User: The target is V-type proton ATPase subunit E from Ruoffia: MADINGLTKSVIEREQAKVDQAVQAYEQEQAAETETKKENLKQIFVKRKLNLEQESKRQLDISLNSESLKKRDQILDTKQAIISDYIAQVKQSFEQLDAETTTKFIKSVLNDYSNPDQYEIILGEKTRDLLNNSLQVNATVSNETIADKAGFVLRQGSIEYDYLFDNLVEEKTRSLQTLIVDKIFKKS
The starting design is a 66-residue minibinder: SEEEILKEIKSLTEQLKEAMRNGAPKEEIKSLFERLLEAIKKSDSPSEEFTNGLIMVIIAHIMFIN

In silico complex, binder last:
Amino acid sequence: MADINGLTKSVIEREQAKVDQAVQAYEQEQAAETETKKENLKQIFVKRKLNLEQESKRQLDISLNSESLKKRDQILDTKQAIISDYIAQVKQSFEQLDAETTTKFIKSVLNDYSNPDQYEIILGEKTRDLLNNSLQVNATVSNETIADKAGFVLRQGSIEYDYLFDNLVEEKTRSLQTLIVDKIFKKS
Amino acid sequence: SEEEILKEIKSLTEQLKEAMRNGAPKEEIKSLFERLLEAIKKSDSPSEEFTNGLIMVIIAHIMFIN
């Protein structure tokens, strides 16, 4: 025989156990939902961090490449200025050659031709003045000169071979630039 | 030493200049040209001797070696 107090206590305890189980189930559901939200936020943060790092790296690479190109262009400009100065010094040195060296050059050129007596030499005005009629070669020396030039031209009929010093330097500019770069700038 | 290299450059520059002035055989001019180039390669820095040597090498190359 259950008394009224024992029965009432049993009903209260059963109803409280149902409430406790419902609260626990809710708390577990909220904890699981919170963990899911935390994990989603972590994944978003990791992805955003990686995207920012990749973008930062791209921007740095672009900036470094741009600066490298600018520096290369500045170095090329400096090299071209130095090369131009050496070419100008070469041209000046050709105009300052003495009569003996100039005569040896003319004779050396004529030795490369099979029939030098068939050629007429037309001296640049500066070279005529330097040699002062002292040139003795197996070719005819013209009374004609080329105004304001050093060097000479060989003429056979309608064909002319240009040995004017400024033109020789210009013609050889590519090989001069290679030689200058290889020797002046050492170690590229 | 660098001082010895610069003296060699200066000496070879004058020898090459005189060889061209005197109409030396092309092979002698070429030999002096090559020796001067080697001496220039040994130098560590641009100097008056280095510059004059290189100009003389260029003149010899254009006028007599080709």
Where does it sit?

Reply: Its third helix lies against a largely helical, hydrophobic target surface that includes Tyr86, Val90, Phe94, Phe105, Leu176 and Ile184. Its first two helices reach the target's charged Glu100 and Lys183. All structures and outcomes here are computed, not measured. Residues numbered up to 66 are the binder's, and higher numbers are the target's.

User: What does F64Y do?

Reply: Phe64, in the third helix, rests against Lys104 and Phe105. The mutant ranks lower than the start and cannot be placed reliably. The added hydroxyl may be unwelcome on this nonpolar patch.

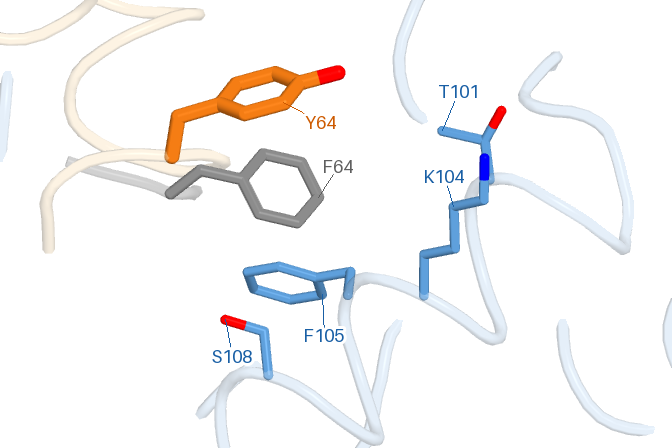
F64Y near Lys104 and Phe105, with the old side chain gray, the new one orange and target residues blue. Each close-up shows one of several predicted models, with close polar atoms joined by dashes; the text counts only contacts that most of the models share.

User: And I55W?

Reply: Ile55, on the same helix, contacts Gln89. The predicted effect is negative, and the binding mode becomes uncertain. Tryptophan is probably too bulky here.

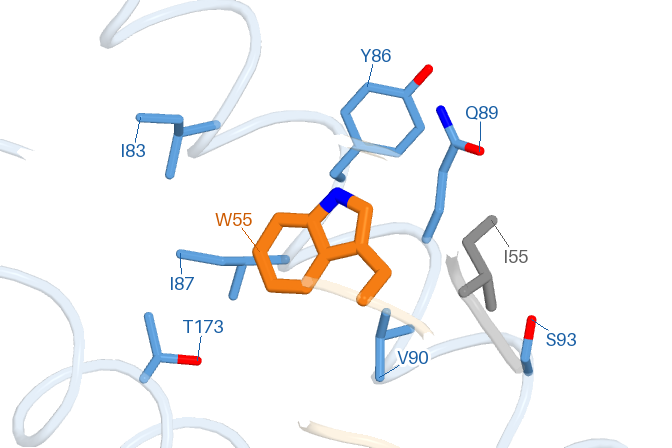
I55W near Tyr86, Gln89 and Val90.

User: What about I59M?

Reply: Ile59, one turn along, leans on Phe94. This mutant is predicted to bind far better and becomes the best design so far. Met59 reaches both Ser93 and Phe94, while Met20 gains Thr101, Ile55 gains Val90 and Ile62 gains Val169. A flexible, unbranched side chain may let the whole helix settle in.

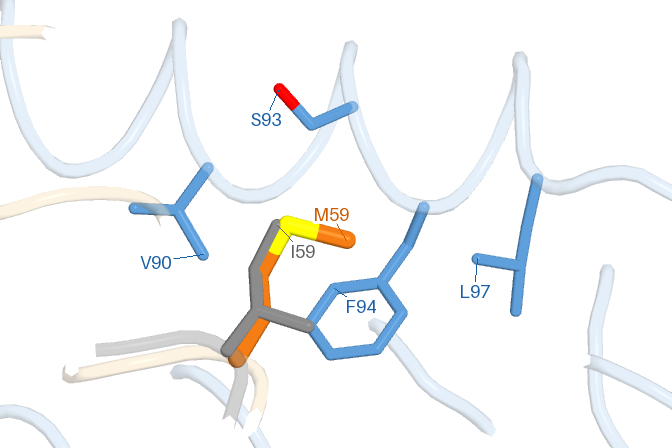
I59M beside Ser93 and Phe94.

User: Suppose R21E and L54Y are added?

Reply: Arg21, in the first helix, forms salt bridges with Asp98 and Glu100, and Leu54, in the third, touches Tyr86 and Ile184. The pair ranks far lower, with no dependable placement. Charge repulsion at 21 or crowding at 54 could be responsible.

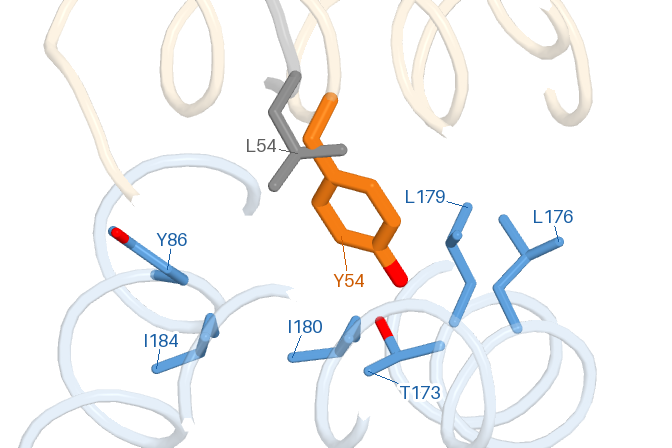
L54Y near Tyr86 and Ile184.

User: How about M20F with F64L?

Reply: Met20 lies against Thr101, and Phe64 against Lys104, Phe105 and Ser108. The predicted effect is strongly negative, leaving the complex uncertain. Losing the ring at 64 may cost aromatic packing, though added bulk at 20 could also matter.

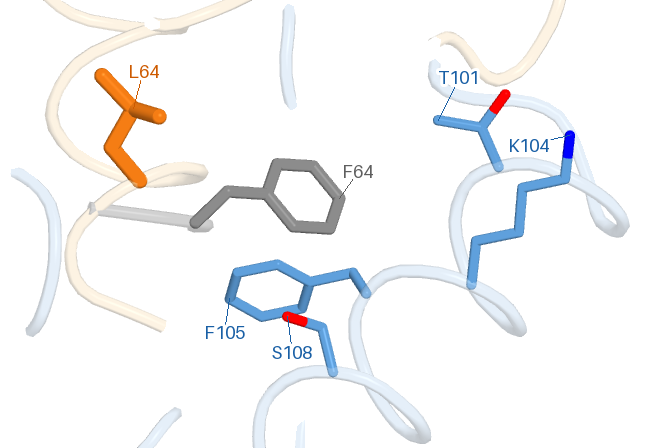
F64L near Lys104, Phe105 and Ser108.

User: And K41E with T51N?

Reply: Lys41, in the second helix, sits against the like-charged Lys183. Thr51, in the third, touches and hydrogen-bonds to Tyr86. The mutant ranks higher, so both replacements are carried forward. Glu41 forms a salt bridge with Lys183 and a backbone hydrogen bond to Lys186, while Asn51 keeps the Tyr86 contacts. Turning repulsion into attraction is a plausible reason, but neither replacement is tested alone.

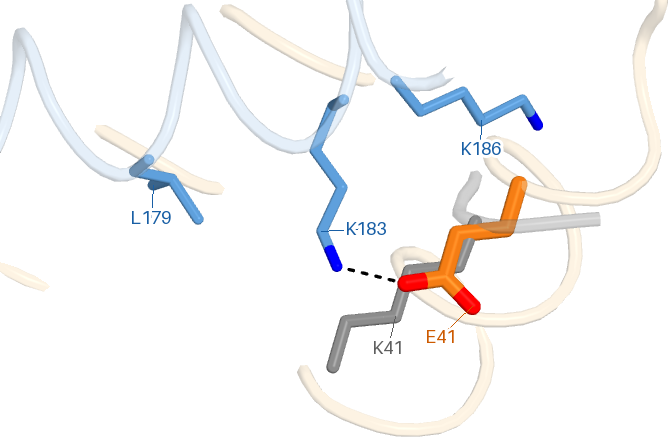
K41E beside Lys183 and Lys186.

User: What happens with K42L and M59L?

Reply: Lys42, in the second helix, grazes Lys186, and Met59 touches Ser93 and Phe94. This mutant is predicted to bind worse than the best design so far. Leu42 brushes Lys187, Leu59 keeps the same partners, and Glu41 loses its packing against Lys183. Branched leucine may fit less well than methionine, but either replacement could contribute.

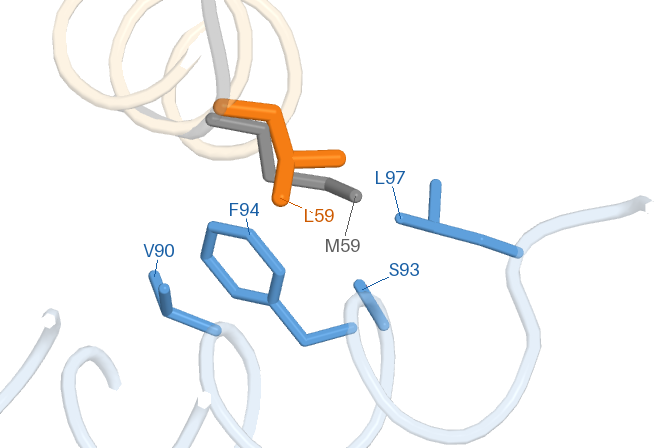
M59L beside Ser93 and Phe94.

User: What of R21Y?

Reply: Arg21 has a salt bridge with Glu100. The replacement ranks much lower. Tyr21 touches Thr101 instead, Phe64 loses Lys104 and Phe105, and Leu54 loses Lys183. The ring seems to shift the binder, besides removing a charge pair.

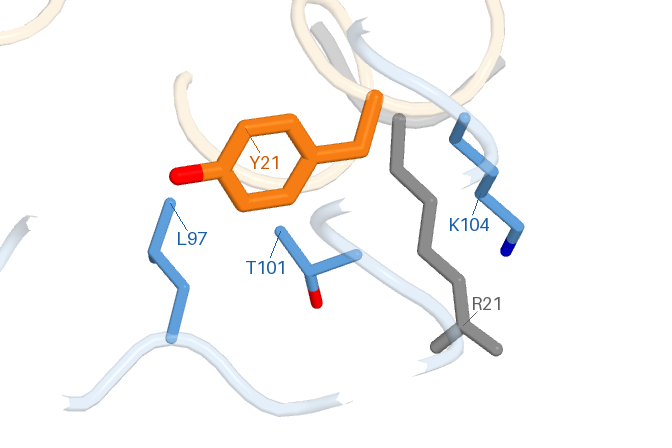
R21Y near Thr101 and Lys104, with the old binder laid onto the new pose.

User: And L37F plus N51Y?

Reply: Leu37, in the second helix, contacts Lys183, and Asn51 hydrogen-bonds to Tyr86. Together they have a large negative predicted effect. Phe37 adds Leu179, and Tyr51 adds Ile184 while making a backbone hydrogen bond with Tyr86. These gains do not explain the decline.

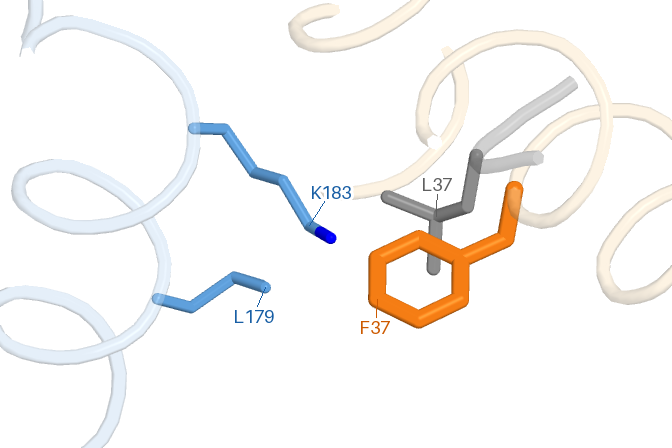
L37F beside Leu179 and Lys183.

User: How do I58L and I62V fare?

Reply: Both sit in the third helix. Ile58 touches Val90, Leu176 and Ile180, and Ile62 touches Phe94, Leu168, Val169, Lys172 and Leu176. The mutant is predicted to bind better and is now the best design so far. Leu58 adds Leu179, while the smaller Val62 gives up Val169 and Lys172. Elsewhere, Lys26 forms a salt bridge with Asp112, Leu37 reaches Leu179 and Ile40 meets Lys183. The pair may jointly let the second helix sit closer.

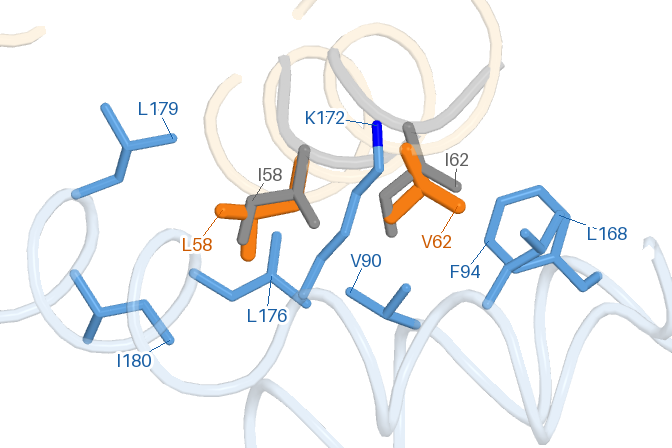
I58L and I62V among Val90, Phe94, Leu176 and Leu179.

User: What about S43A?

Reply: Ser43, in a loop, has no consistent target contact. The mutant ranks about the same and is not kept. Ala43 makes a backbone hydrogen bond to Lys187, apparently too peripheral to matter.

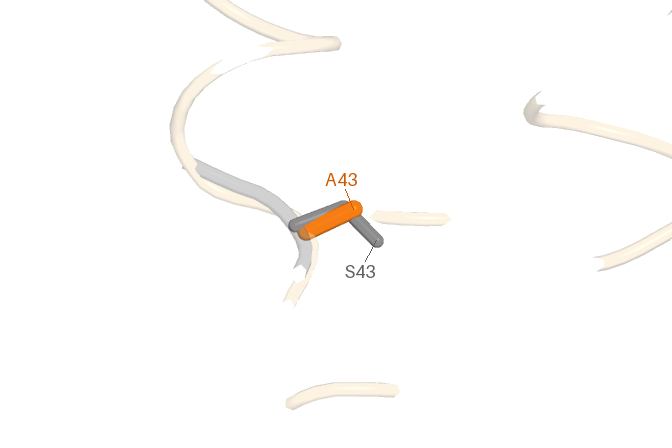
S43A, with no target residue close enough to be drawn.

User: And E41K with M59I?

Reply: These restore the starting residues, where Glu41 bonds to Lys183 and Lys186, and Met59 touches Ser93 and Phe94. The predicted effect is negative. Lys41 still touches Lys183 but loses both bonds. Ile59 keeps its partners, yet Met63 loses Thr101 and Phe165. Like charges and a stiffer side chain may both contribute.

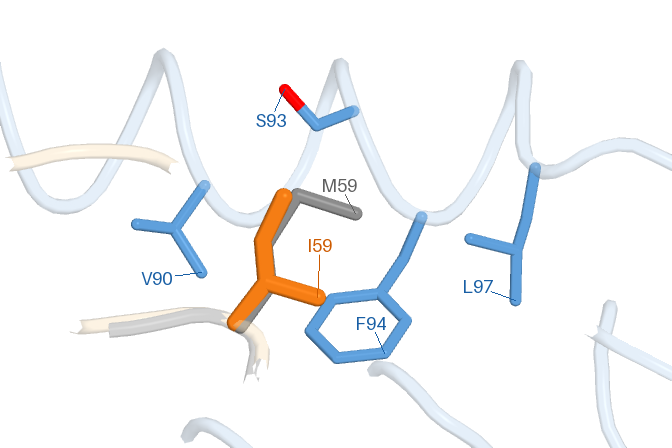
M59I beside Ser93 and Phe94.

User: What do F33W and M63R do?

Reply: Phe33, in the second helix, skims Leu179. Met63, in the third, nestles among Phe94, Thr101, Phe105 and Phe165. The mutant is predicted to bind much worse, and its placement is unreliable. Burying a charge in that aromatic pocket is probably costly, though the larger Trp33 may share the blame.

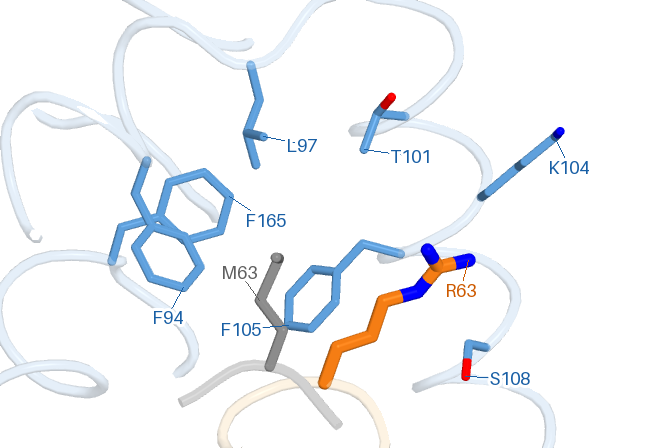
M63R among Phe94, Thr101, Phe105 and Phe165.

User: How about L58Y and V62T?

Reply: Leu58 contacts Val90, Leu176, Leu179 and Ile180, and Val62 contacts Phe94, Leu168 and Leu176. This pair ranks lower. Tyr58 hydrogen-bonds to Thr173 and the Val169 backbone but loses Leu179, and Thr62 trades Leu176 for Lys172. His61 also loses its hydrogen bond to Ser175. The new bonds may not repay the cost of burying hydroxyls in a greasy surface.

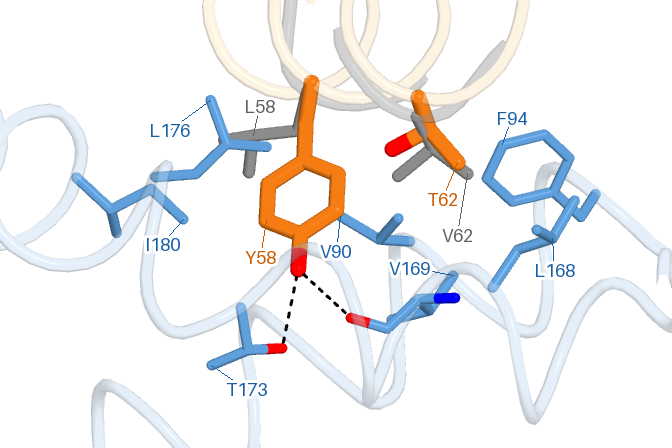
L58Y and V62T near Phe94, Val169, Thr173 and Leu176.

User: And I40T with F64A?

Reply: Ile40, in the second helix, presses against Lys183, and Phe64 against Phe105 and Ser108. The prediction is for worse binding. Thr40 only grazes Lys183, Ala64 has no lasting contact, and His61 and Met63 lose some packing. Both smaller side chains probably leave gaps.

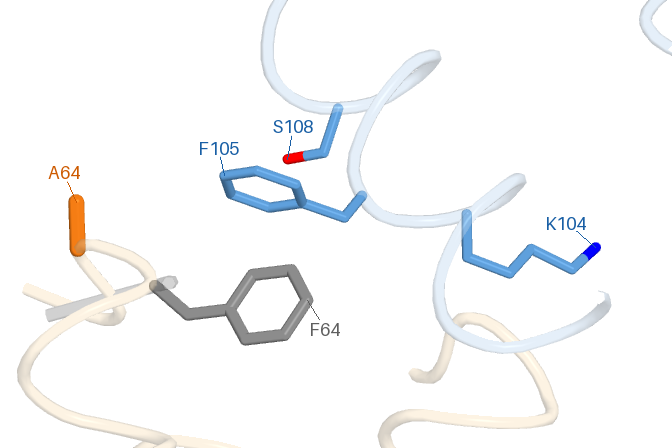
F64A near Phe105 and Ser108.

User: What does M20K do?

Reply: Met20, in the first helix, lightly touches Thr101 and Lys104. Its replacement has a negative predicted effect. Lys20 brushes the same residues, but His61 loses Leu176, and Met63 loses Thr101 and Phe165. Repulsion from Lys104 may loosen the fit.

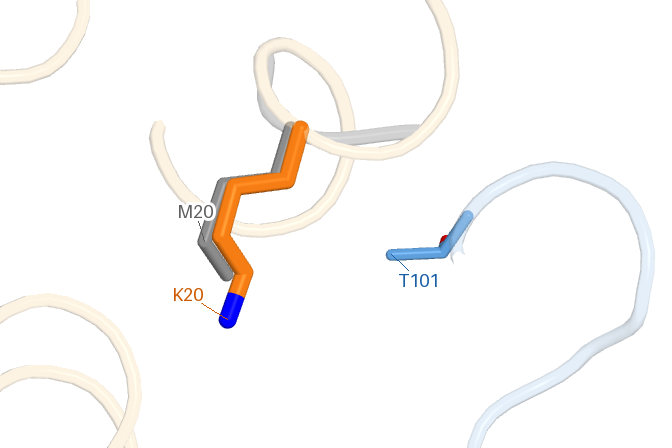
M20K near Thr101.

User: And R21Q with F33Y?

Reply: Arg21 now rests against Glu100 without a salt bridge, and Phe33 skims Leu179. The predicted effect is neutral, so neither is kept. Gln21 touches Asp98, and Tyr33 still skims Leu179. The charge at 21 appears dispensable in this design.

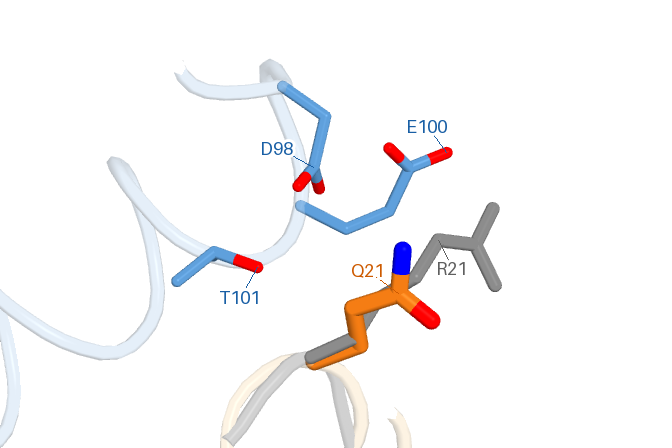
R21Q near Asp98 and Glu100.

User: Which design is best overall?

Reply: The one carrying K41E, T51N, I58L, I59M and I62V, which ranks far higher than the start and has a confidently predicted interface: SEEEILKEIKSLTEQLKEAMRNGAPKEEIKSLFERLLEAIEKSDSPSEEFNNGLIMVLMAHVMFIN

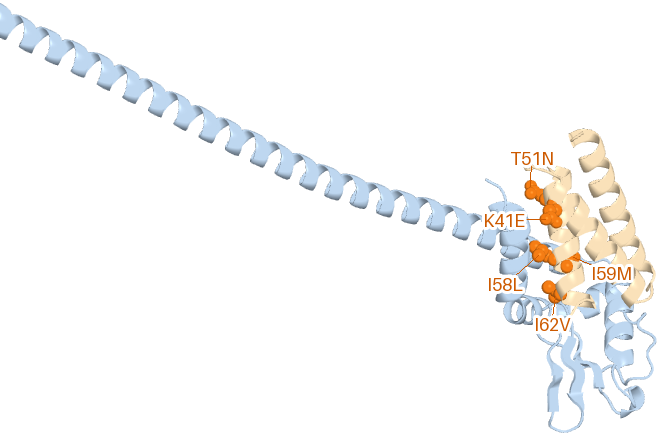
The final complex, with the target pale blue, the binder pale orange and the changed side chains as orange spheres.

User: What does this target want from a binder?

Reply: The predictions favor a hydrophobic third helix, with Leu54 against Tyr86 and Ile184, Leu58 and Val62 around Leu176, Met63 in the aromatic pocket and Phe64 against Phe105. The clearest single gain is flexible Met59 beside Ser93 and Phe94. At the edges, they favor a small polar residue at 51 for Tyr86, an acid at 41 for Lys183, and arginine or glutamine at 21.

They disfavor large rings at 21 and 55, lysine at 20 and tyrosine at 64. Less certainly, since these come from paired replacements, they disfavor rings at 37, 51 and 54, hydroxyls at 58 and 62, a charge at 63 and smaller side chains at 40 and 64.